Interviewer: The target is an OB-fold protein from Alphaproteobacteria: MTAYDKPLPKIDTLTRPFWELAKDEKLAVQLCNDCGDRHFPASPVCPKCLSKDQGWEVVSGRGTLFSWVTFHRAYWNGFAKDLPYDVCLIELDEGPFFVSNLVDAGGEAAVGARVEVVFEPITDEITLPKFKLAT

The starting binder is a nanobody: QLQLVESGGGLVQAGGSLRLSCTASGRPIGMGWFRQGPGKEREFVALIDWADGYTYYADSVKGRFTISRDNAKNTLYLQMNSLKSEDTAVYYCAAIYFDEGQGLYGLYWGKGTRVTVSS

Computed backbone of the complex, before any changes:
Amino acid sequence: MTAYDKPLPKIDTLTRPFWELAKDEKLAVQLCNDCGDRHFPASPVCPKCLSKDQGWEVVSGRGTLFSWVTFHRAYWNGFAKDLPYDVCLIELDEGPFFVSNLVDAGGEAAVGARVEVVFEPITDEITLPKFKLAT
Amino acid sequence: QLQLVESGGGLVQAGGSLRLSCTASGRPIGMGWFRQGPGKEREFVALIDWADGYTYYADSVKGRFTISRDNAKNTLYLQMNSLKSEDTAVYYCAAIYFDEGQGLYGLYWGKGTRVTVSS
Repeated sequence: MTAYDKPLPKIDTLTRPFWELAKDEKLAVQLCNDCGDRHFPASPVCPKCLSKDQGWEVVSGRGTLFSWVTFHRAYWNGFAKDLPYDVCLIELDEGPFFVSNLVDAGGEAAVGARVEVVFEPITDEITLPKFKLAT
Repeated sequence: QLQLVESGGGLVQAGGSLRLSCTASGRPIGMGWFRQGPGKEREFVALIDWADGYTYYADSVKGRFTISRDNAKNTLYLQMNSLKSEDTAVYYCAAIYFDEGQGLYGLYWGKGTRVTVSS
């Protein structure tokens, strides 16, 4: 049985474009149409200028490993089977930070390492963007 | 919605000490400090696992800085000792949350607090 047992994303009007693009193996961030700020996670208003006039921008999915943390405790039951697990802070080439898991690093993670997005389908509707060291 | 409120920055002489604090709203899974010196890129300073207190430090601050937290007050601290001129920077509090609604991690930054280390 390979059922996904972690909290599932709730797809709503704010986040639907992100998840639709992720199913198509595209990573996206919000782009403020008024001030040009790129940001993630999704927000109903631009965190910089408070504009409601925002869109989604597909990004390259490449970035630099800014930092990572290895968690040794589960905050949710589904994470207990994955302990220890890495949470990584990625500075995307387009500027904004993105936080996800670093997969298959094998102890090779280092600050400044190049990383790229990989997509893990978990349900018919949800594909998670995660990151690996770039080859 | 999520708020990070920093304090404790200021002017200090080399060899001195400062203690930064940052109060978060909500329940982070990890919190840390980053800094940006004049004309430099933002860099990692320290981070702490919010549940068990496990800590991570940049090599440049190991032995001089201590990160800690108070879960009851939802407050992050950075004790900075033996300060050097190269520690002059804006120090940013950062918090990592897992957003159950989006099923994704979020990273949130404070506005920063300035630390100036003089001669």

Where do they meet?

Designer: Numbering each chain sequentially, without an antibody scheme, the binder's framework lies against target strand residues F66 and V69. Its first two loops reach target F71 and Y75, while its long third loop spreads over target W19, F40, W76 and V87. All structures and outcomes here are computed, with no experimental confirmation.

Interviewer: The starting design is our baseline. Any binding benefit from I29P/D49E/E100R?

Designer: None, it's a large predicted liability. The original residues hydrogen-bond to target Y75 or W76. Proline restricts the backbone and arginine reverses a charge, but the variant has no reliable placement, so the cause stays open.

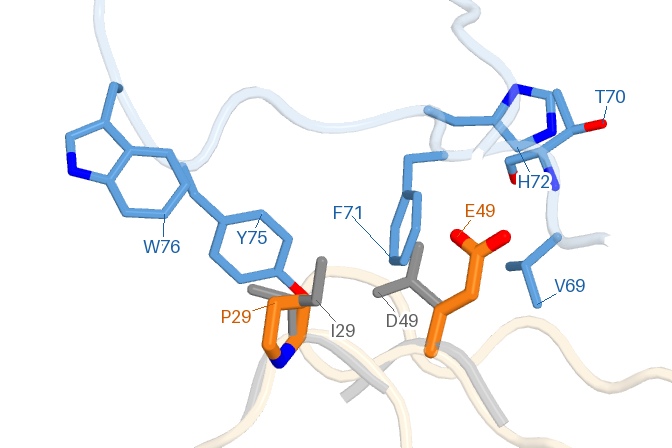
D49E and I29P overlaid on the earlier pose near target F71 and Y75, with old side chains gray, new ones orange and target residues blue. Dashes in these pictures mark polar contacts in a single prediction; the description keeps to bonds found in a majority of the models.

Interviewer: How does binding shift, if at all, with Y105L/Y108L?

Designer: It's predicted to shift downward. Binder Y105 lies against target V87, V99 and S100 and hydrogen-bonds to N101, while binder Y108 meets target P41. Leucine offers neither ring nor hydroxyl, though the new contacts are uncertain.

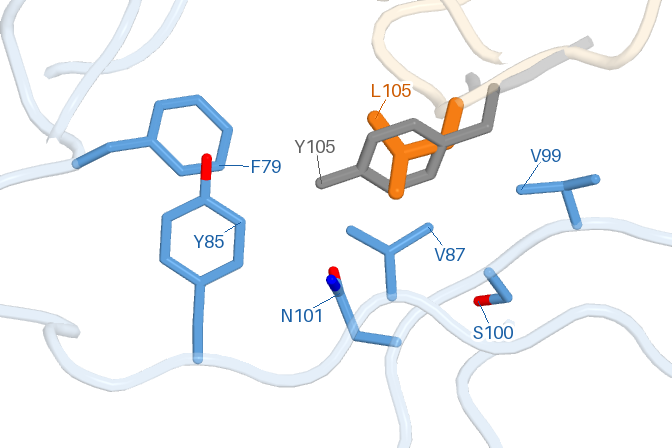
Y105L beside target V87, V99 and N101.

Interviewer: Does L47I/Y105T weaken or strengthen binding?

Designer: Weakens, by prediction. Binder L47 normally touches target V69, and threonine may be too short to cover tyrosine's patch. With no dependable pose, I can't assign blame.

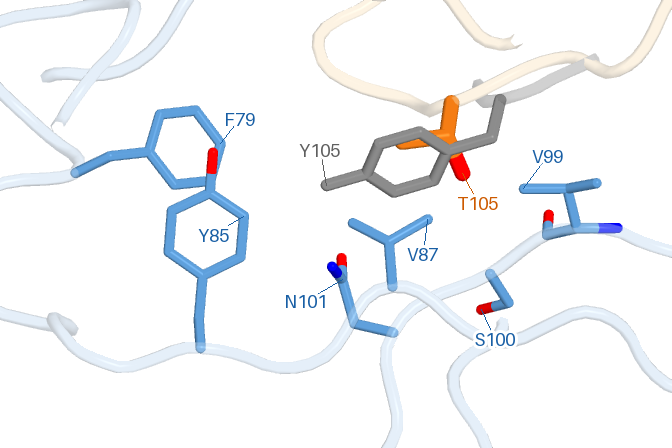
Y105T beside target V87, V99 and N101.

Interviewer: Any benefit from G30L/D49N/A51E?

Designer: Yes, a predicted benefit, and this becomes the baseline. Where glycine has no steady contact, leucine rests on target V69, F71 and V87. Binder N49 keeps target F71, although positions 49 and 51 lose their hydrogen bonds to target Y75. Added hydrophobic burial may outweigh that, but no replacement is isolated.

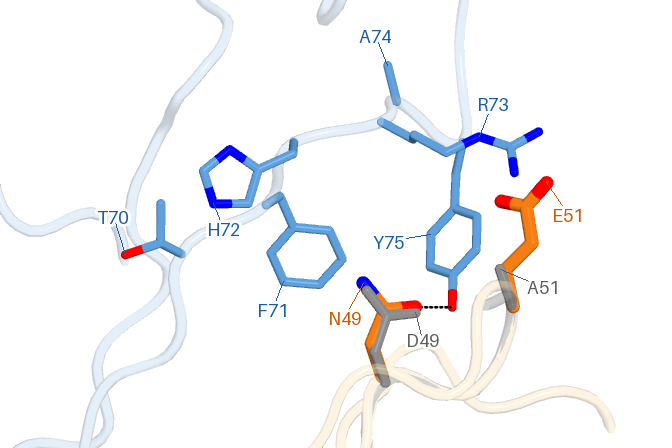
D49N and A51E near target F71, R73 and Y75.

Interviewer: How does binding shift with Y56S/G106D?

Designer: It doesn't appreciably shift in the prediction, so the baseline stays. Serine gives up tyrosine's contact with target V69 and its hydrogen bond to the T70 backbone, while aspartate meets target P41 more fully than glycine. These changes may offset each other or both matter little.

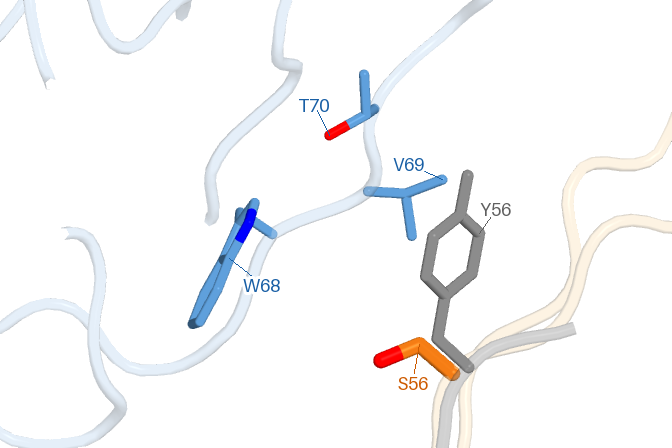
Y56S beside target W68, V69 and T70.

Interviewer: Does E100L/G103Q/L107Y weaken or strengthen binding?

Designer: It's predicted to weaken it greatly. Leucine cannot make binder E100's hydrogen bond to target W76, glutamine replaces a flexible glycine, and tyrosine might crowd binder L107's seat on target L89, F97 and V99. No trustworthy pose separates these possibilities.

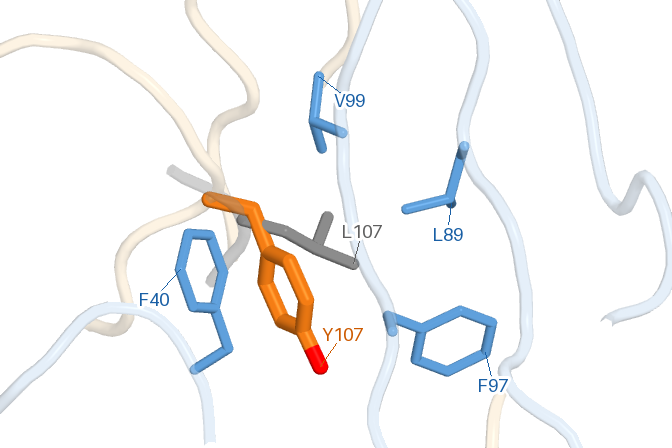
L107Y among target F40, L89, F97 and V99.

Interviewer: Any benefit from L30H/Y56A?

Designer: None, it's a large computed liability. Polar histidine may suit target V69, F71 and V87 poorly, and alanine cannot supply tyrosine's hydrogen bond to target T70. Where this variant sits is unclear.

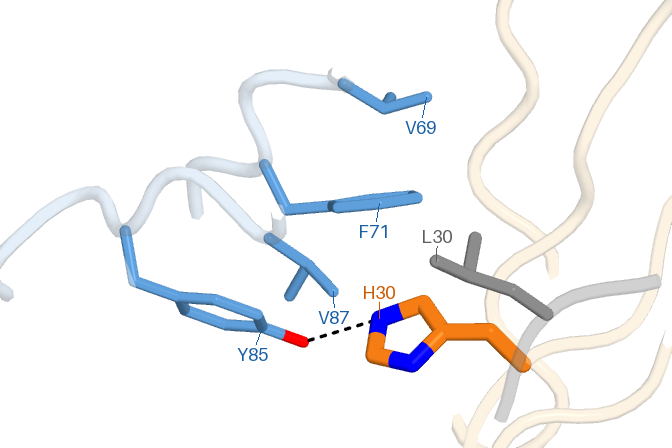
L30H near target V69, F71 and V87.

Interviewer: Which way does binding move with I96D/Q102M/L104M/Y105F?

Designer: It's predicted to stay about level, so none is kept. Aspartate still touches target V99, binder M102 trades target T15 for K10, and binder M104 keeps target W19 and F40 but loses F18. Phenylalanine gains target F79 while giving up the N101 hydrogen bond.

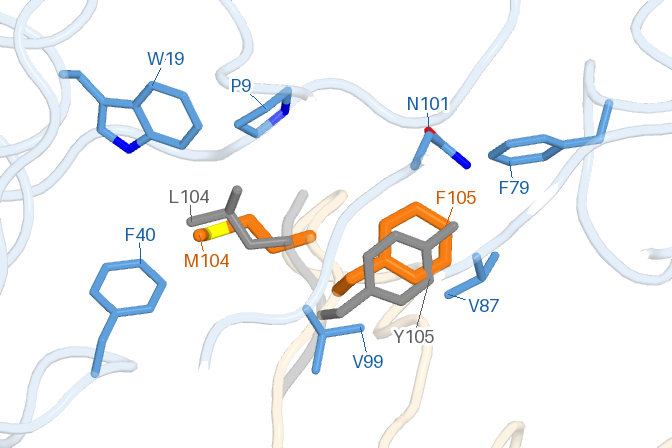
Y105F and L104M near target W19, F40, F79 and V87.

Interviewer: Does E100N/G101E weaken or strengthen binding?

Designer: Neither; predicted binding is steady, and the baseline stands. Asparagine touches target P7 instead of hydrogen-bonding to W76, suggesting that bond is dispensable. Binder position 101 retains its backbone hydrogen bond with target K10, which needs no particular side chain.

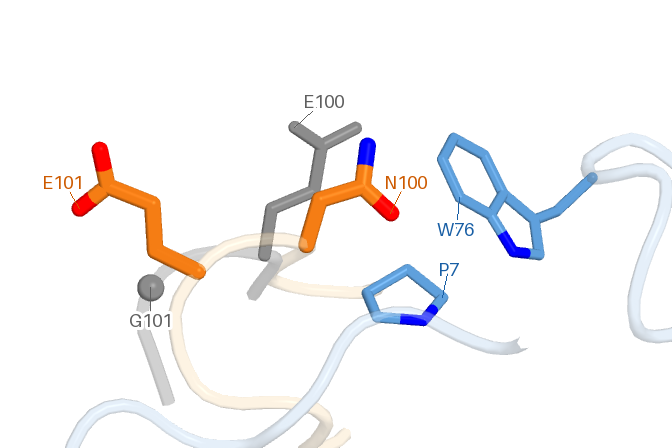
E100N and G101E near target P7 and W76.

Interviewer: Any benefit from D52G/G101D/Y105F?

Designer: None, it's a predicted liability. Binder position 52 has no consistent contact either way, and D101 simply keeps the backbone bond to target K10. Phenylalanine again exchanges target N101 for F79, while binder L104 loses target F18. These contacts don't clearly explain the decline.

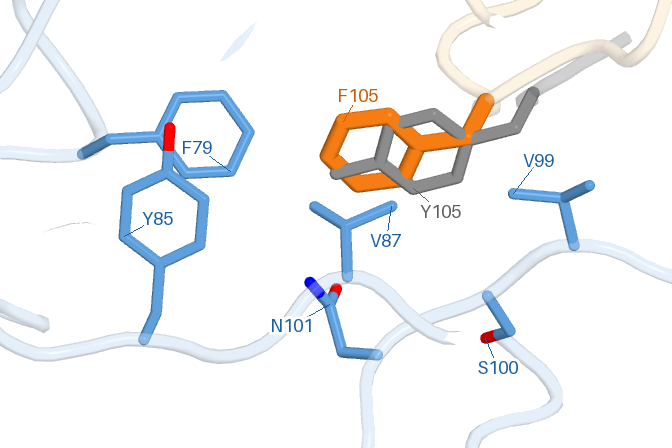
Y105F beside target F79, V87 and N101.

Interviewer: How does binding shift with P28T/Q102M/L104M/Y105F?

Designer: There's no real computed shift, so nothing carries forward. Binder M104 trades target F18 for P9, and binder F105 reaches target W76 and F79. However, binder M102 only grazes the target, T28 makes no steady contact, and framework residues F34 and W109 lose packing.

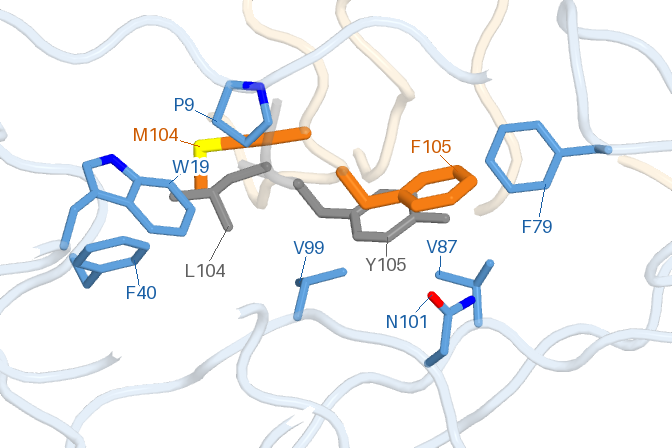
Y105F and L104M near target P9, W19, F40 and F79.

Interviewer: Does G101D/Q102M/L104M/G106L weaken or strengthen binding?

Designer: Strengthens, by prediction, and all four join the baseline. Here binder D101 adds a salt bridge to target K10 alongside the backbone bond, and binder L106 settles against target P41, which glycine only brushes. Binder M104 exchanges target F18 for target F98, while binder M102 makes only light contact. Charge pairing and extra nonpolar surface plausibly help, but neither is isolated.

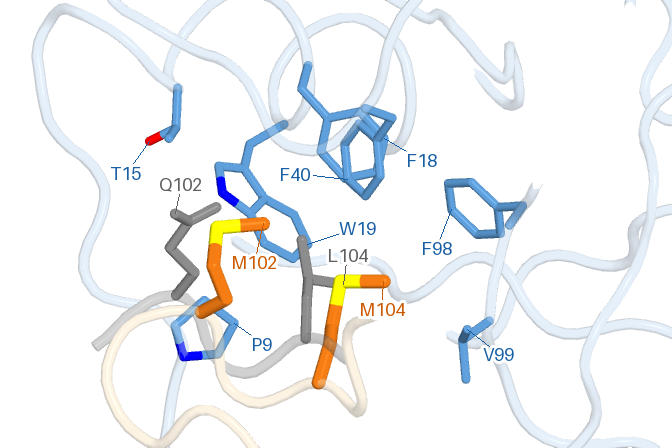
L104M and Q102M near target T15, W19, F40 and F98.

Interviewer: Any benefit from P28V/Y105F?

Designer: Yes, a large predicted benefit, giving a new baseline. The outgoing tyrosine lies against only target V87, whereas phenylalanine nests among target F71, W76, F79, Y85 and V87. Losing the hydroxyl may suit that aromatic pocket, yet earlier trials containing Y105F show no gain, so context seems to matter. Binder position 28 still lacks steady contact, but removing proline might reshape its loop, and neighboring R27 gains target W76.

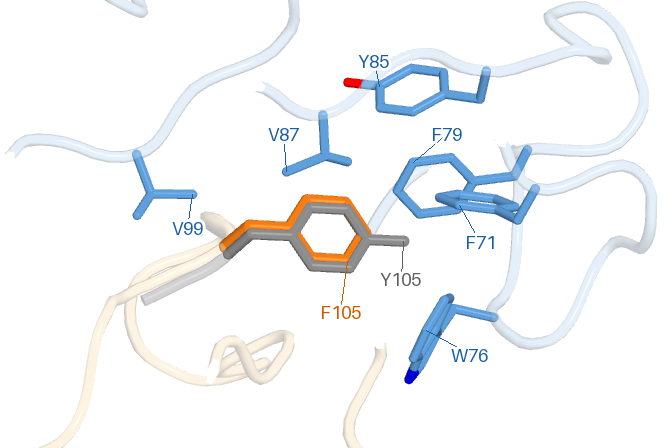
Y105F among target F71, W76, F79, Y85 and V87.

Interviewer: How does binding shift with N49D/E51P/D101G/M102L?

Designer: Sharply downward, in the prediction. Proline loses binder E51's hydrogen bond to target Y75, and glycine loses the salt bridge to target K10. Binder D49 still meets target V69, while binder L102 only skims target T15. The lost polar links are plausible causes.

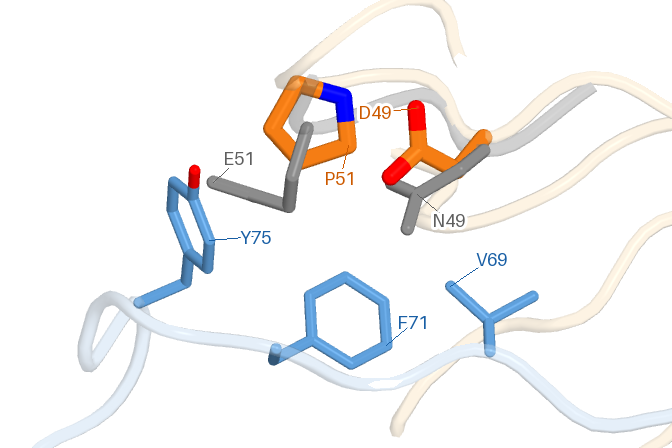
E51P and N49D near target V69, F71 and Y75, with the old binder overlaid on the new pose.

Interviewer: Does L47V/F98M/D101W/L106I weaken or strengthen binding?

Designer: It's expected to weaken it greatly. Valine loses target F66, methionine loses target F79, and isoleucine loses target F40. Tryptophan hydrogen-bonds to target D12 but forfeits the K10 salt bridge. Staying hydrophobic apparently doesn't preserve packing when shape changes.

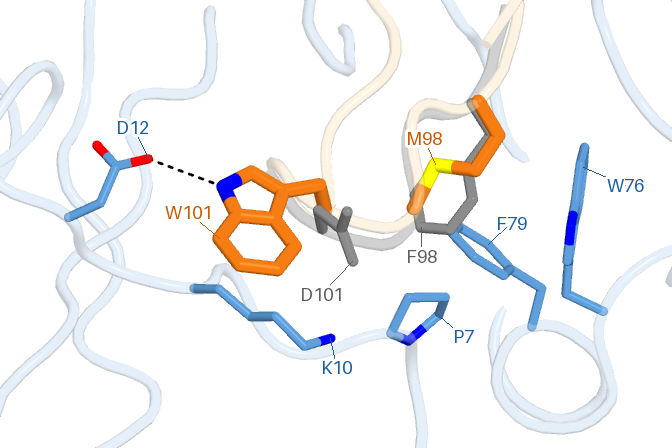
D101W and F98M near target K10, D12, W76 and F79.

Interviewer: Any benefit from L30D/I96M/L106K?

Designer: None, it's a large predicted liability. Methionine adds target V87 and L89 to its V99 contact, but aspartate swaps packing against target V69 for a hydrogen bond to S67, and lysine loses target F40. Placing charges beside nonpolar surfaces probably costs more than those gains repay.

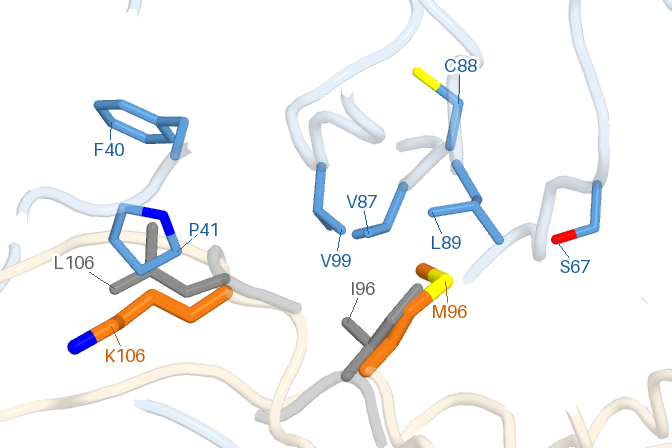
I96M and L106K near target F40, P41, L89 and V99.

Interviewer: Which design comes out best?

Designer: The one carrying P28V/G30L/D49N/A51E/G101D/Q102M/L104M/Y105F/G106L, which has a confidently modelled interface and is predicted to bind far better than the start: QLQLVESGGGLVQAGGSLRLSCTASGRVILMGWFRQGPGKEREFVALINWEDGYTYYADSVKGRFTISRDNAKNTLYLQMNSLKSEDTAVYYCAAIYFDEDMGMFLLYWGKGTRVTVSS

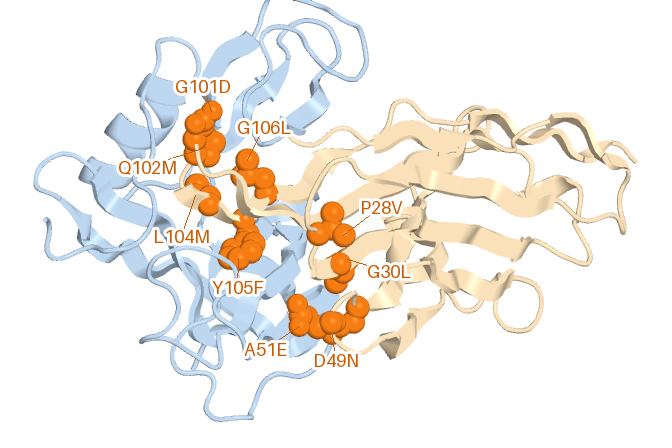
The whole final complex, with the target pale blue, the binder pale orange and side chains that differ from the start as orange spheres.

Interviewer: So what does this target want from a binder?

Designer: The predictions favor broad hydrophobic coverage. Binder I29 and L30 cover target V69, and phenylalanines at binder 98 and 105 engage the aromatic cluster around target W76 and F79. Binder M104 and L106 cover target W19, F40 and P41, while binder L107 sits on target L89 and F97. Two acidic side chains add polar links: binder E51 to target Y75, and binder D101 to target K10.

The predictions disfavor combinations that put polar or charged residues at binder 30, lysine at 106, tyrosine at 107, proline at 29 or 51, or nonaromatic residues at 98 or 105. Every trial changes several residues, so these are preferences in context, particularly for binder D101 and F105.